# Side-chain changes in a minibinder against head decoration protein

The target is head decoration protein: MTYVEELQGVHYDELIGGTAVTPIIKNVTLSGVTKDTDLARGTLLALAPTTGKYSVLVKPTGTANDTMIAKAVLAKAVHQDGSGDLVVPVYIAGMFNREKLIVPAEDTVEVHEEELRDVGIYLTSVKA

The starting minibinder is: QSIEEIIANLTDRYFRLFKQYLEALAELIKFRKESGDYSGDAKEDIAITNVMAAIADTMGEVKRQIMGYVAMLQ

The predicted pose of the binder on its target:
């Protein structure tokens, strides 16, 4: 997949919104992804501090829990072939264009902006 | 902030990302030496090469921005 980009030139998305904060990428354990699910680069992820595992962000509801708090950004698209945990690269710091972040249905990125800032993830906008 | 300053800042970010890439490469080399497995098929090998690819993609985005500002100086 990625070698095609070398043959055809660099494919640009607009996820990276600025460079005042250097992106930090690391592998994490992602749990709870059901078989045949595709997750795109830019998907917001939550963290379970007791297990150290990440999960796909869930829309905040009345009673807050860890799955409703954004902590990282998926750095590379992933496909779940099975039902077990995945090891995936994520951004744990950086500046990202809010328009390119992926949140749950009926959620908004703005709901998560302060919690992302608390971990070193800052939101910008795509240039006009 | 001048175009030259923007380019300098982006260049610094590019090389900080490259440092992350080299750290991941060192992990890959260590894994392959300790395991004796150079096939690239082990789960840990794939995980490390995936984070290296993600860093390289991020560097590519920064490089595109650098080249855009360089073109403005010409």

All structures and binding effects described here are computed predictions, and none has been measured.

## Trial 1: R64K

The binder mutation R64K leaves predicted binding about where it was. In the starting design, this arginine on helix 2 rests against target Y12, whereas the shorter lysine only grazes target E14. Over on helix 1, binder R13 picks up a contact with target A20 and loses its hydrogen bond to target T22. Giving up the Y12 contact has little net effect, which suggests that it contributes little. The starting design remains the incumbent.

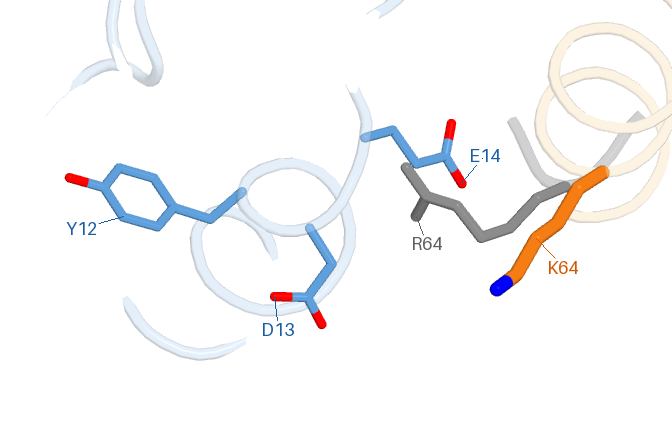
Binder R64K beside target Y12, D13 and E14, with the old side chain in gray, the new one in orange and target residues in blue. Throughout, dashed lines are the polar contacts of just the one model drawn; the text follows the consensus of the predictions, so the two can differ.

## Trial 2: V51L

The calculation strongly favors V51L. Valine at this helix 2 position lies against target strand residues I25, K26 and P89. Leucine keeps I25 and K26 but exchanges P89 for N27, so it lies along a continuous stretch of one strand.

Leucine is longer by a carbon and branches farther from the backbone, and that reach probably fits the strand better. It is also more comfortable in a helix than β-branched valine, which may add to the gain. The V51L design becomes the incumbent.

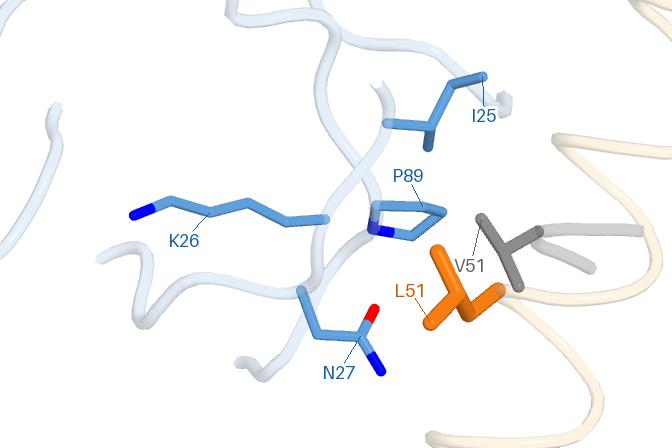
Binder V51L with target I25, K26, N27 and P89.

## Trial 3: M52L

M52L gives a poorer predicted binder than the incumbent. Although this position follows binder L51 on helix 2, neither methionine nor leucine makes a lasting contact with the target. The change at the interface is indirect, with binder A54 losing its contact with target A75. A branched side chain might alter the binder's own packing and thus the seating of the helix, but the contacts do not establish a cause. M52 stays.

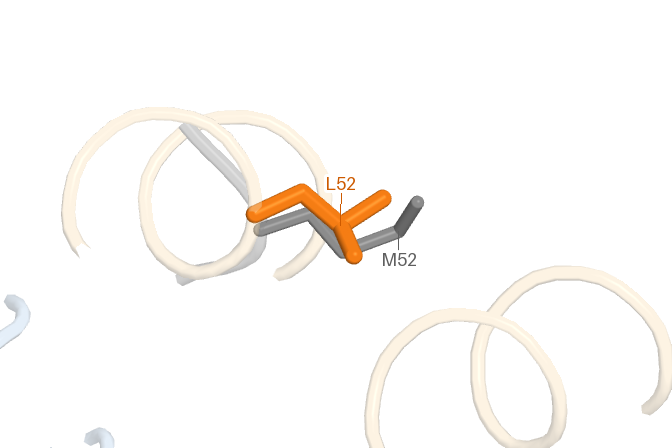
Binder M52L, with no target residue near enough to be drawn.

## Trial 4: L51M

L51M is disfavored by the calculation. Methionine still touches target K26 and N27, and it reaches P89 as valine did, but it lets go of I25. Both side chains are hydrophobic and similar in size, so the difference probably lies in shape: leucine spans the strand from I25 to N27, while the flexible, unbranched methionine settles elsewhere. The incumbent keeps L51.

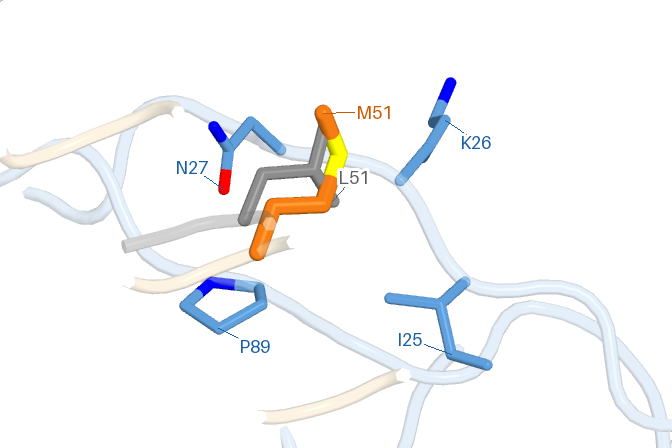
Binder L51M alongside target I25, K26, N27 and P89.

## Trial 5: R16L

With R16L, the prediction is essentially unchanged. Arginine on helix 1 leans against T22 in a target loop, and leucine does the same. The contact seems to need only some aliphatic surface, which either residue can offer, with no evident role for the positive charge. R16 is retained.

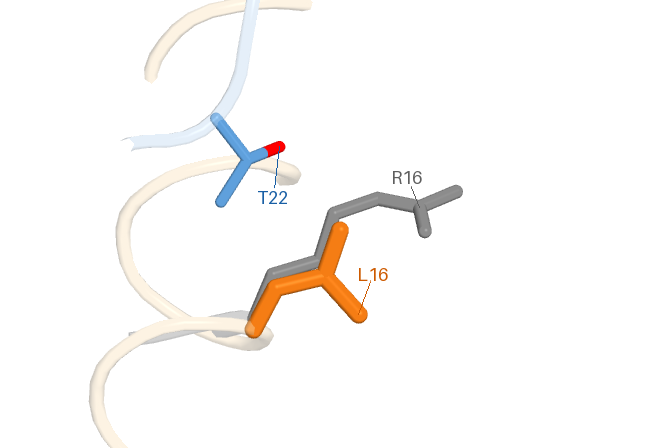
Binder R16L next to target T22.

## Trial 6: A47I

A47I makes a much poorer predicted binder. Alanine here on helix 2 hydrogen-bonds through its backbone to target N27 and touches target V87. Isoleucine preserves both interactions and adds packing against N27, so the immediate neighborhood looks intact.

Farther along the helix, however, binder A53 and A54 lose target K76 and A75, respectively. Binder R13 also rearranges, giving up its hydrogen bond to target T22 while gaining one to the G18 backbone and a contact with P23. The likely explanation is that the helix approaches the target closely at position 47, and a bulky side chain props it away. A47 stays.

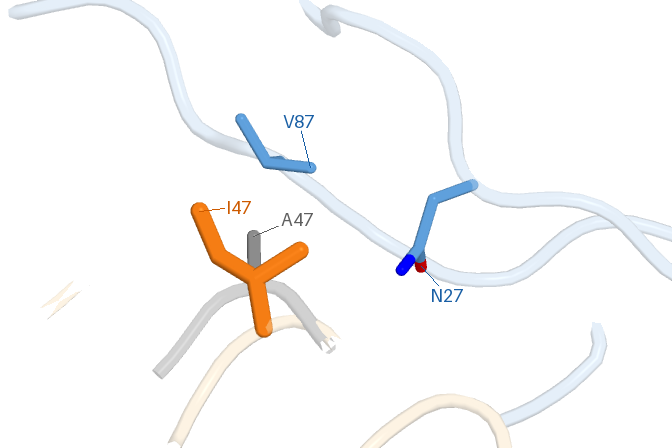
Binder A47I with target N27 and V87.

## Trial 7: Q20S

The calculation strongly disfavors Q20S. The glutamine reaches from helix 1 to hydrogen-bond with the backbone of target P23 and I25, where a loop runs into a strand. Serine makes no persistent contact, and nearby binder L17 also comes away from target P23.

A glutamine amide can both donate and accept hydrogen bonds, which suits an exposed stretch of backbone. Serine is polar too, but apparently too short to bridge the gap. The incumbent keeps Q20.

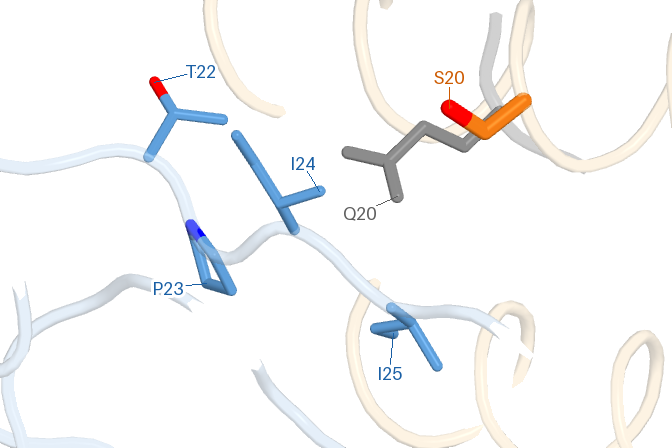
Binder Q20S facing target T22, P23, I24 and I25.

## Trial 8: R64W

R64W is neither favored nor disfavored. In the incumbent's model, the arginine touches target Y12 and also forms a salt bridge with target E14. Tryptophan keeps only the Y12 contact. Elsewhere, binder R13 trades its hydrogen bonds to target T22 and the T19 backbone for bonds to the backbone of G17, G18 and V21, and binder A53 loses target K76.

Since arginine, lysine and tryptophan all fare alike, position 64 appears tolerant and its salt bridge dispensable. R64 remains.

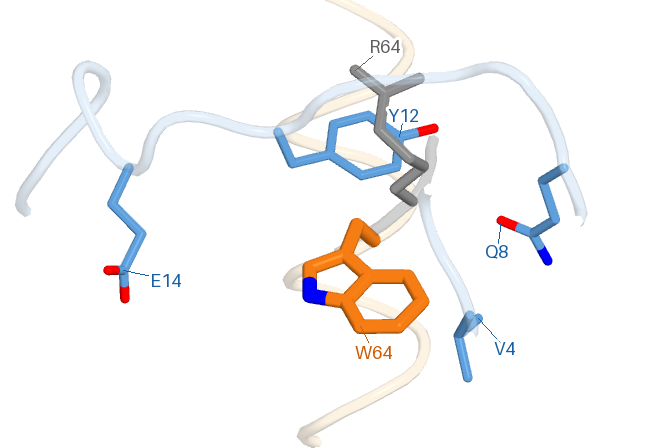
Binder R64W near target V4, Q8, Y12 and E14.

## Trial 9: R13Y

R13Y yields a poorer predicted binder. The incumbent's arginine lies against target T19 and T22, with hydrogen bonds to T22 and to the backbone of T19 and A20. Tyrosine replaces those bonds with one to the target G18 backbone, and its packing takes in I16 and P23 as well as T19 and T22.

That broader footprint comes with losses on helix 2: binder T58 no longer touches target P23, and binder Q65 loses its hydrogen bond to the target I16 backbone. The rigid ring may be crowding a patch that both helices share. The mutation is not carried forward.

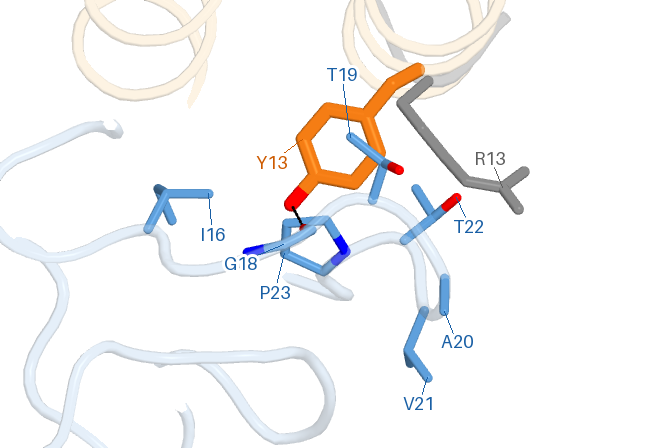
Binder R13Y with target I16 and the stretch from G18 to P23.

## Trial 10: Q65Y

Q65Y is heavily disfavored by the calculation. Glutamine at this helix 2 position hydrogen-bonds to the backbone of target I16. With tyrosine, the binder cannot be placed reliably on the target, so there are no new contacts to interpret. Plausibly the ring cannot reproduce the amide's geometry and is too large for the space beside the loop. Q65 is kept.

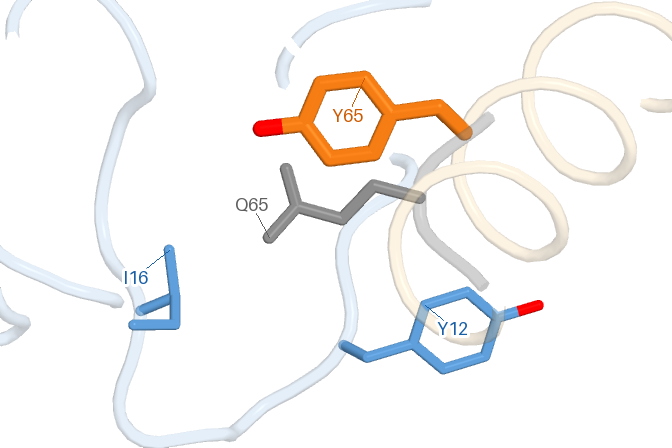
Binder Q65Y, superimposed on the incumbent's pose, with target Y12 and I16.

## Trial 11: R13P

The R13P variant is a far poorer predicted binder. Proline still touches target T19 and T22, but it makes none of arginine's hydrogen bonds, and the binder shifts on the target. Binder L10 loses target T19, while binder A53 and A54 lose target K76 and A75.

Proline lacks a backbone NH and tends to kink a helix. With contacts lost on both helices, distortion of helix 1 is a reasonable inference, beyond the missing side-chain bonds. The incumbent is unchanged.

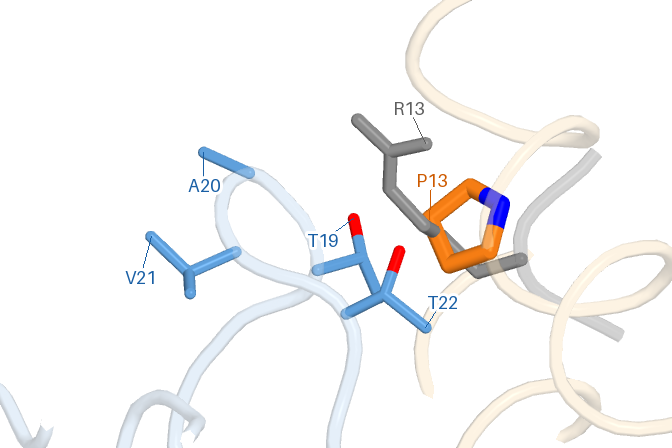
Binder R13P beside target T19, A20, V21 and T22.

## Trial 12: A47M

The calculation disfavors A47M. Like alanine, methionine makes the backbone hydrogen bond to target N27 and touches V87. Yet binder A53 and A54 again part from target K76 and A75, just as they do with isoleucine.

The same loss with two different large residues supports the idea that space is tight here. Methionine's penalty is the smaller one, perhaps because it can bend aside and suits a helix better than isoleucine does. Alanine is retained.

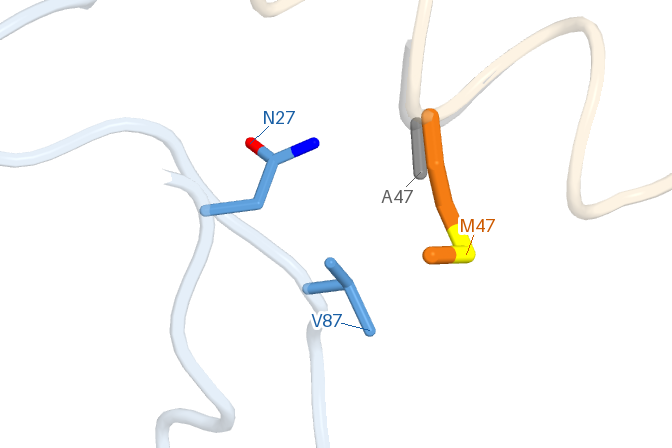
Binder A47M next to target N27 and V87.

## Trial 13: E61K

E61K produces a much poorer predicted binder. In the incumbent, this helix 2 glutamate nestles against target E14 and I16, hydrogen-bonds to the backbone of L15 and I16, and forms a salt bridge with target R41. The lysine variant has no trustworthy modelled placement.

Charge reversal could look attractive, since the glutamate sits near the like charge of target E14. Lysine, though, cannot accept hydrogen bonds from backbone NH groups, and it would bring a positive charge toward R41. Those costs presumably outweigh any relief from repulsion. E61 stays.

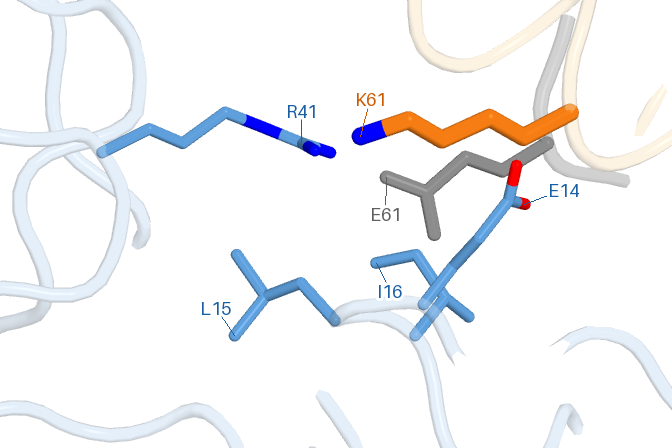
Binder E61K, overlaid on the incumbent's pose, with target E14, L15, I16 and R41.

## Trial 14: R13M

R13M gives a better predicted binder. Methionine gives up arginine's hydrogen bonds to the target loop, keeps the packing against T19 and T22, and extends it to P23. Binder N9 also gains a contact with target T19, and binder A54 gains one with target K76.

Arginine's hydrogen bonds change partners between variants, a hint that they are worth less than they appear. The threonine methyl groups and proline ring offer a nonpolar surface that methionine can cover without the cost of desolvating a charge. Tyrosine also reaches P23, but methionine seems to fit without displacing helix 2 contacts. R13M joins V51L in the new incumbent.

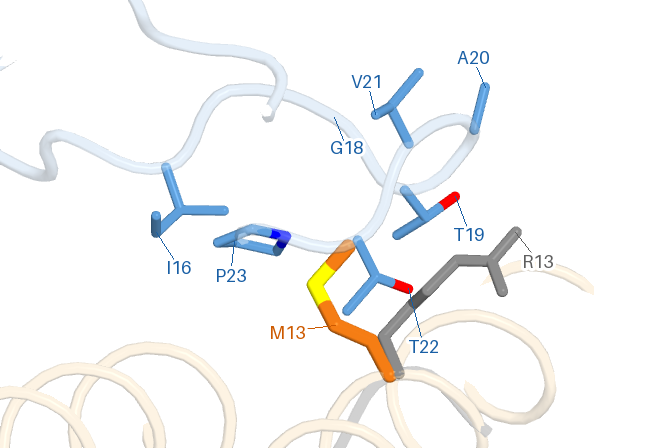
Binder R13M with target I16 and residues G18 through P23.

## Trial 15: G68Y

G68Y makes no appreciable difference to predicted binding. Glycine, toward the end of helix 2, only brushes target H11, and tyrosine has similarly glancing contacts with target M1 and E5. The position probably lies at the rim of the interface, where a large ring has room but little to hold. The incumbent keeps G68.

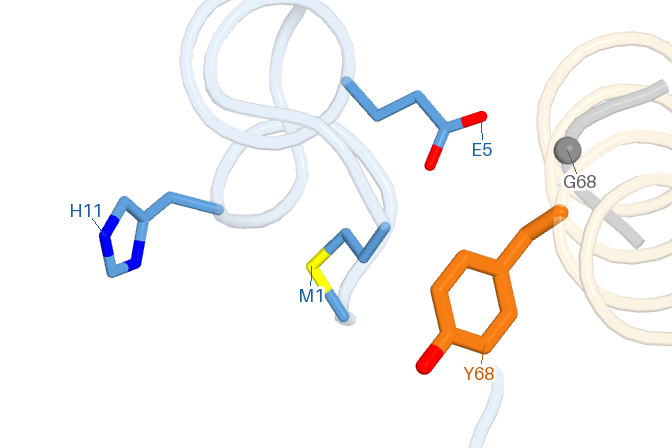
Binder G68Y near target M1, E5 and H11.

## Trial 16: L51Q

L51Q comes out about level with the incumbent in the calculation. Where leucine lies along target I25, K26 and N27, glutamine touches N27 and hydrogen-bonds to the I25 backbone. That bond may compensate for the lost nonpolar packing.

Leucine and glutamine both engage I25 and N27, whereas valine misses N27 and methionine misses I25. Spanning this piece of strand may therefore matter more than hydrophobicity. With no predicted gain from the exchange, L51 stays.

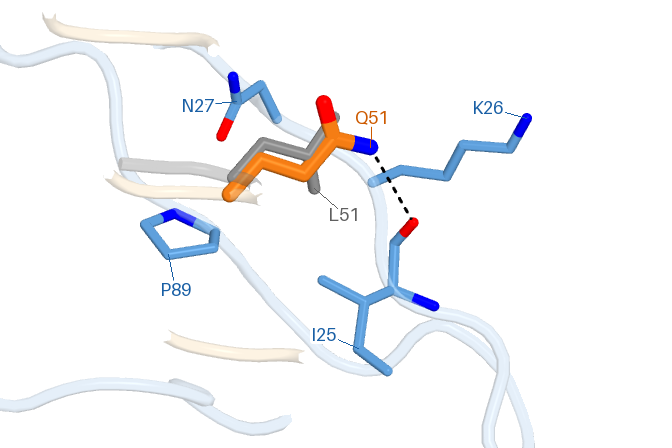
Binder L51Q with target I25, K26, N27 and P89.

## The best design and what the target wants

The best design in the series carries R13M and V51L and is a far better predicted binder than the start, with a confidently modelled interface.

Its sequence is: QSIEEIIANLTDMYFRLFKQYLEALAELIKFRKESGDYSGDAKEDIAITNLMAAIADTMGEVKRQIMGYVAMLQ

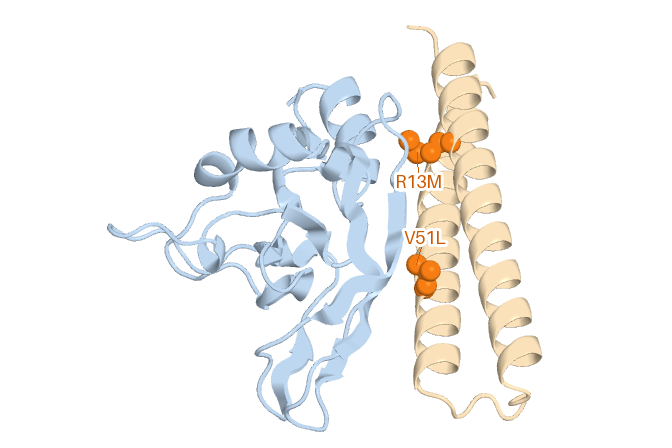
The whole final complex, with the target in pale blue, the binder in pale orange and the side chains changed by R13M and V51L as orange spheres.

The predictions favor a binder that pairs polar side chains with the target's exposed backbone. Binder Q20 supplies a long amide to target P23 and I25, and binder Q65 supplies another to target I16. Binder E61 offers a carboxylate to the backbone of target L15 and I16 and to the charge of R41. The one replacement tried at each of these positions is strongly disfavored.

Around those anchors, the calculation rewards fit. At binder position 13 it prefers flexible, nonpolar methionine over the surface of target T19, T22 and P23. At position 51 it prefers a side chain that reaches both target I25 and N27, whether leucine or glutamine. At position 47 it prefers small alanine, which appears to let binder A53 and A54 stay against target K76 and A75. Binder N9, L10, L17, I55 and T58 complete the modelled interface, with T58 hydrogen-bonding to target Y91, but their preferences are untested.

Binder positions 16, 64 and 68 tolerate the substitutions tried without predicted benefit. The predictions argue against bulk at 47, tyrosine at 13 or 65, proline at 13, a short side chain at 20 and a positive charge at 61. They also favor keeping methionine over leucine at 52, even though it has no lasting contact with the target.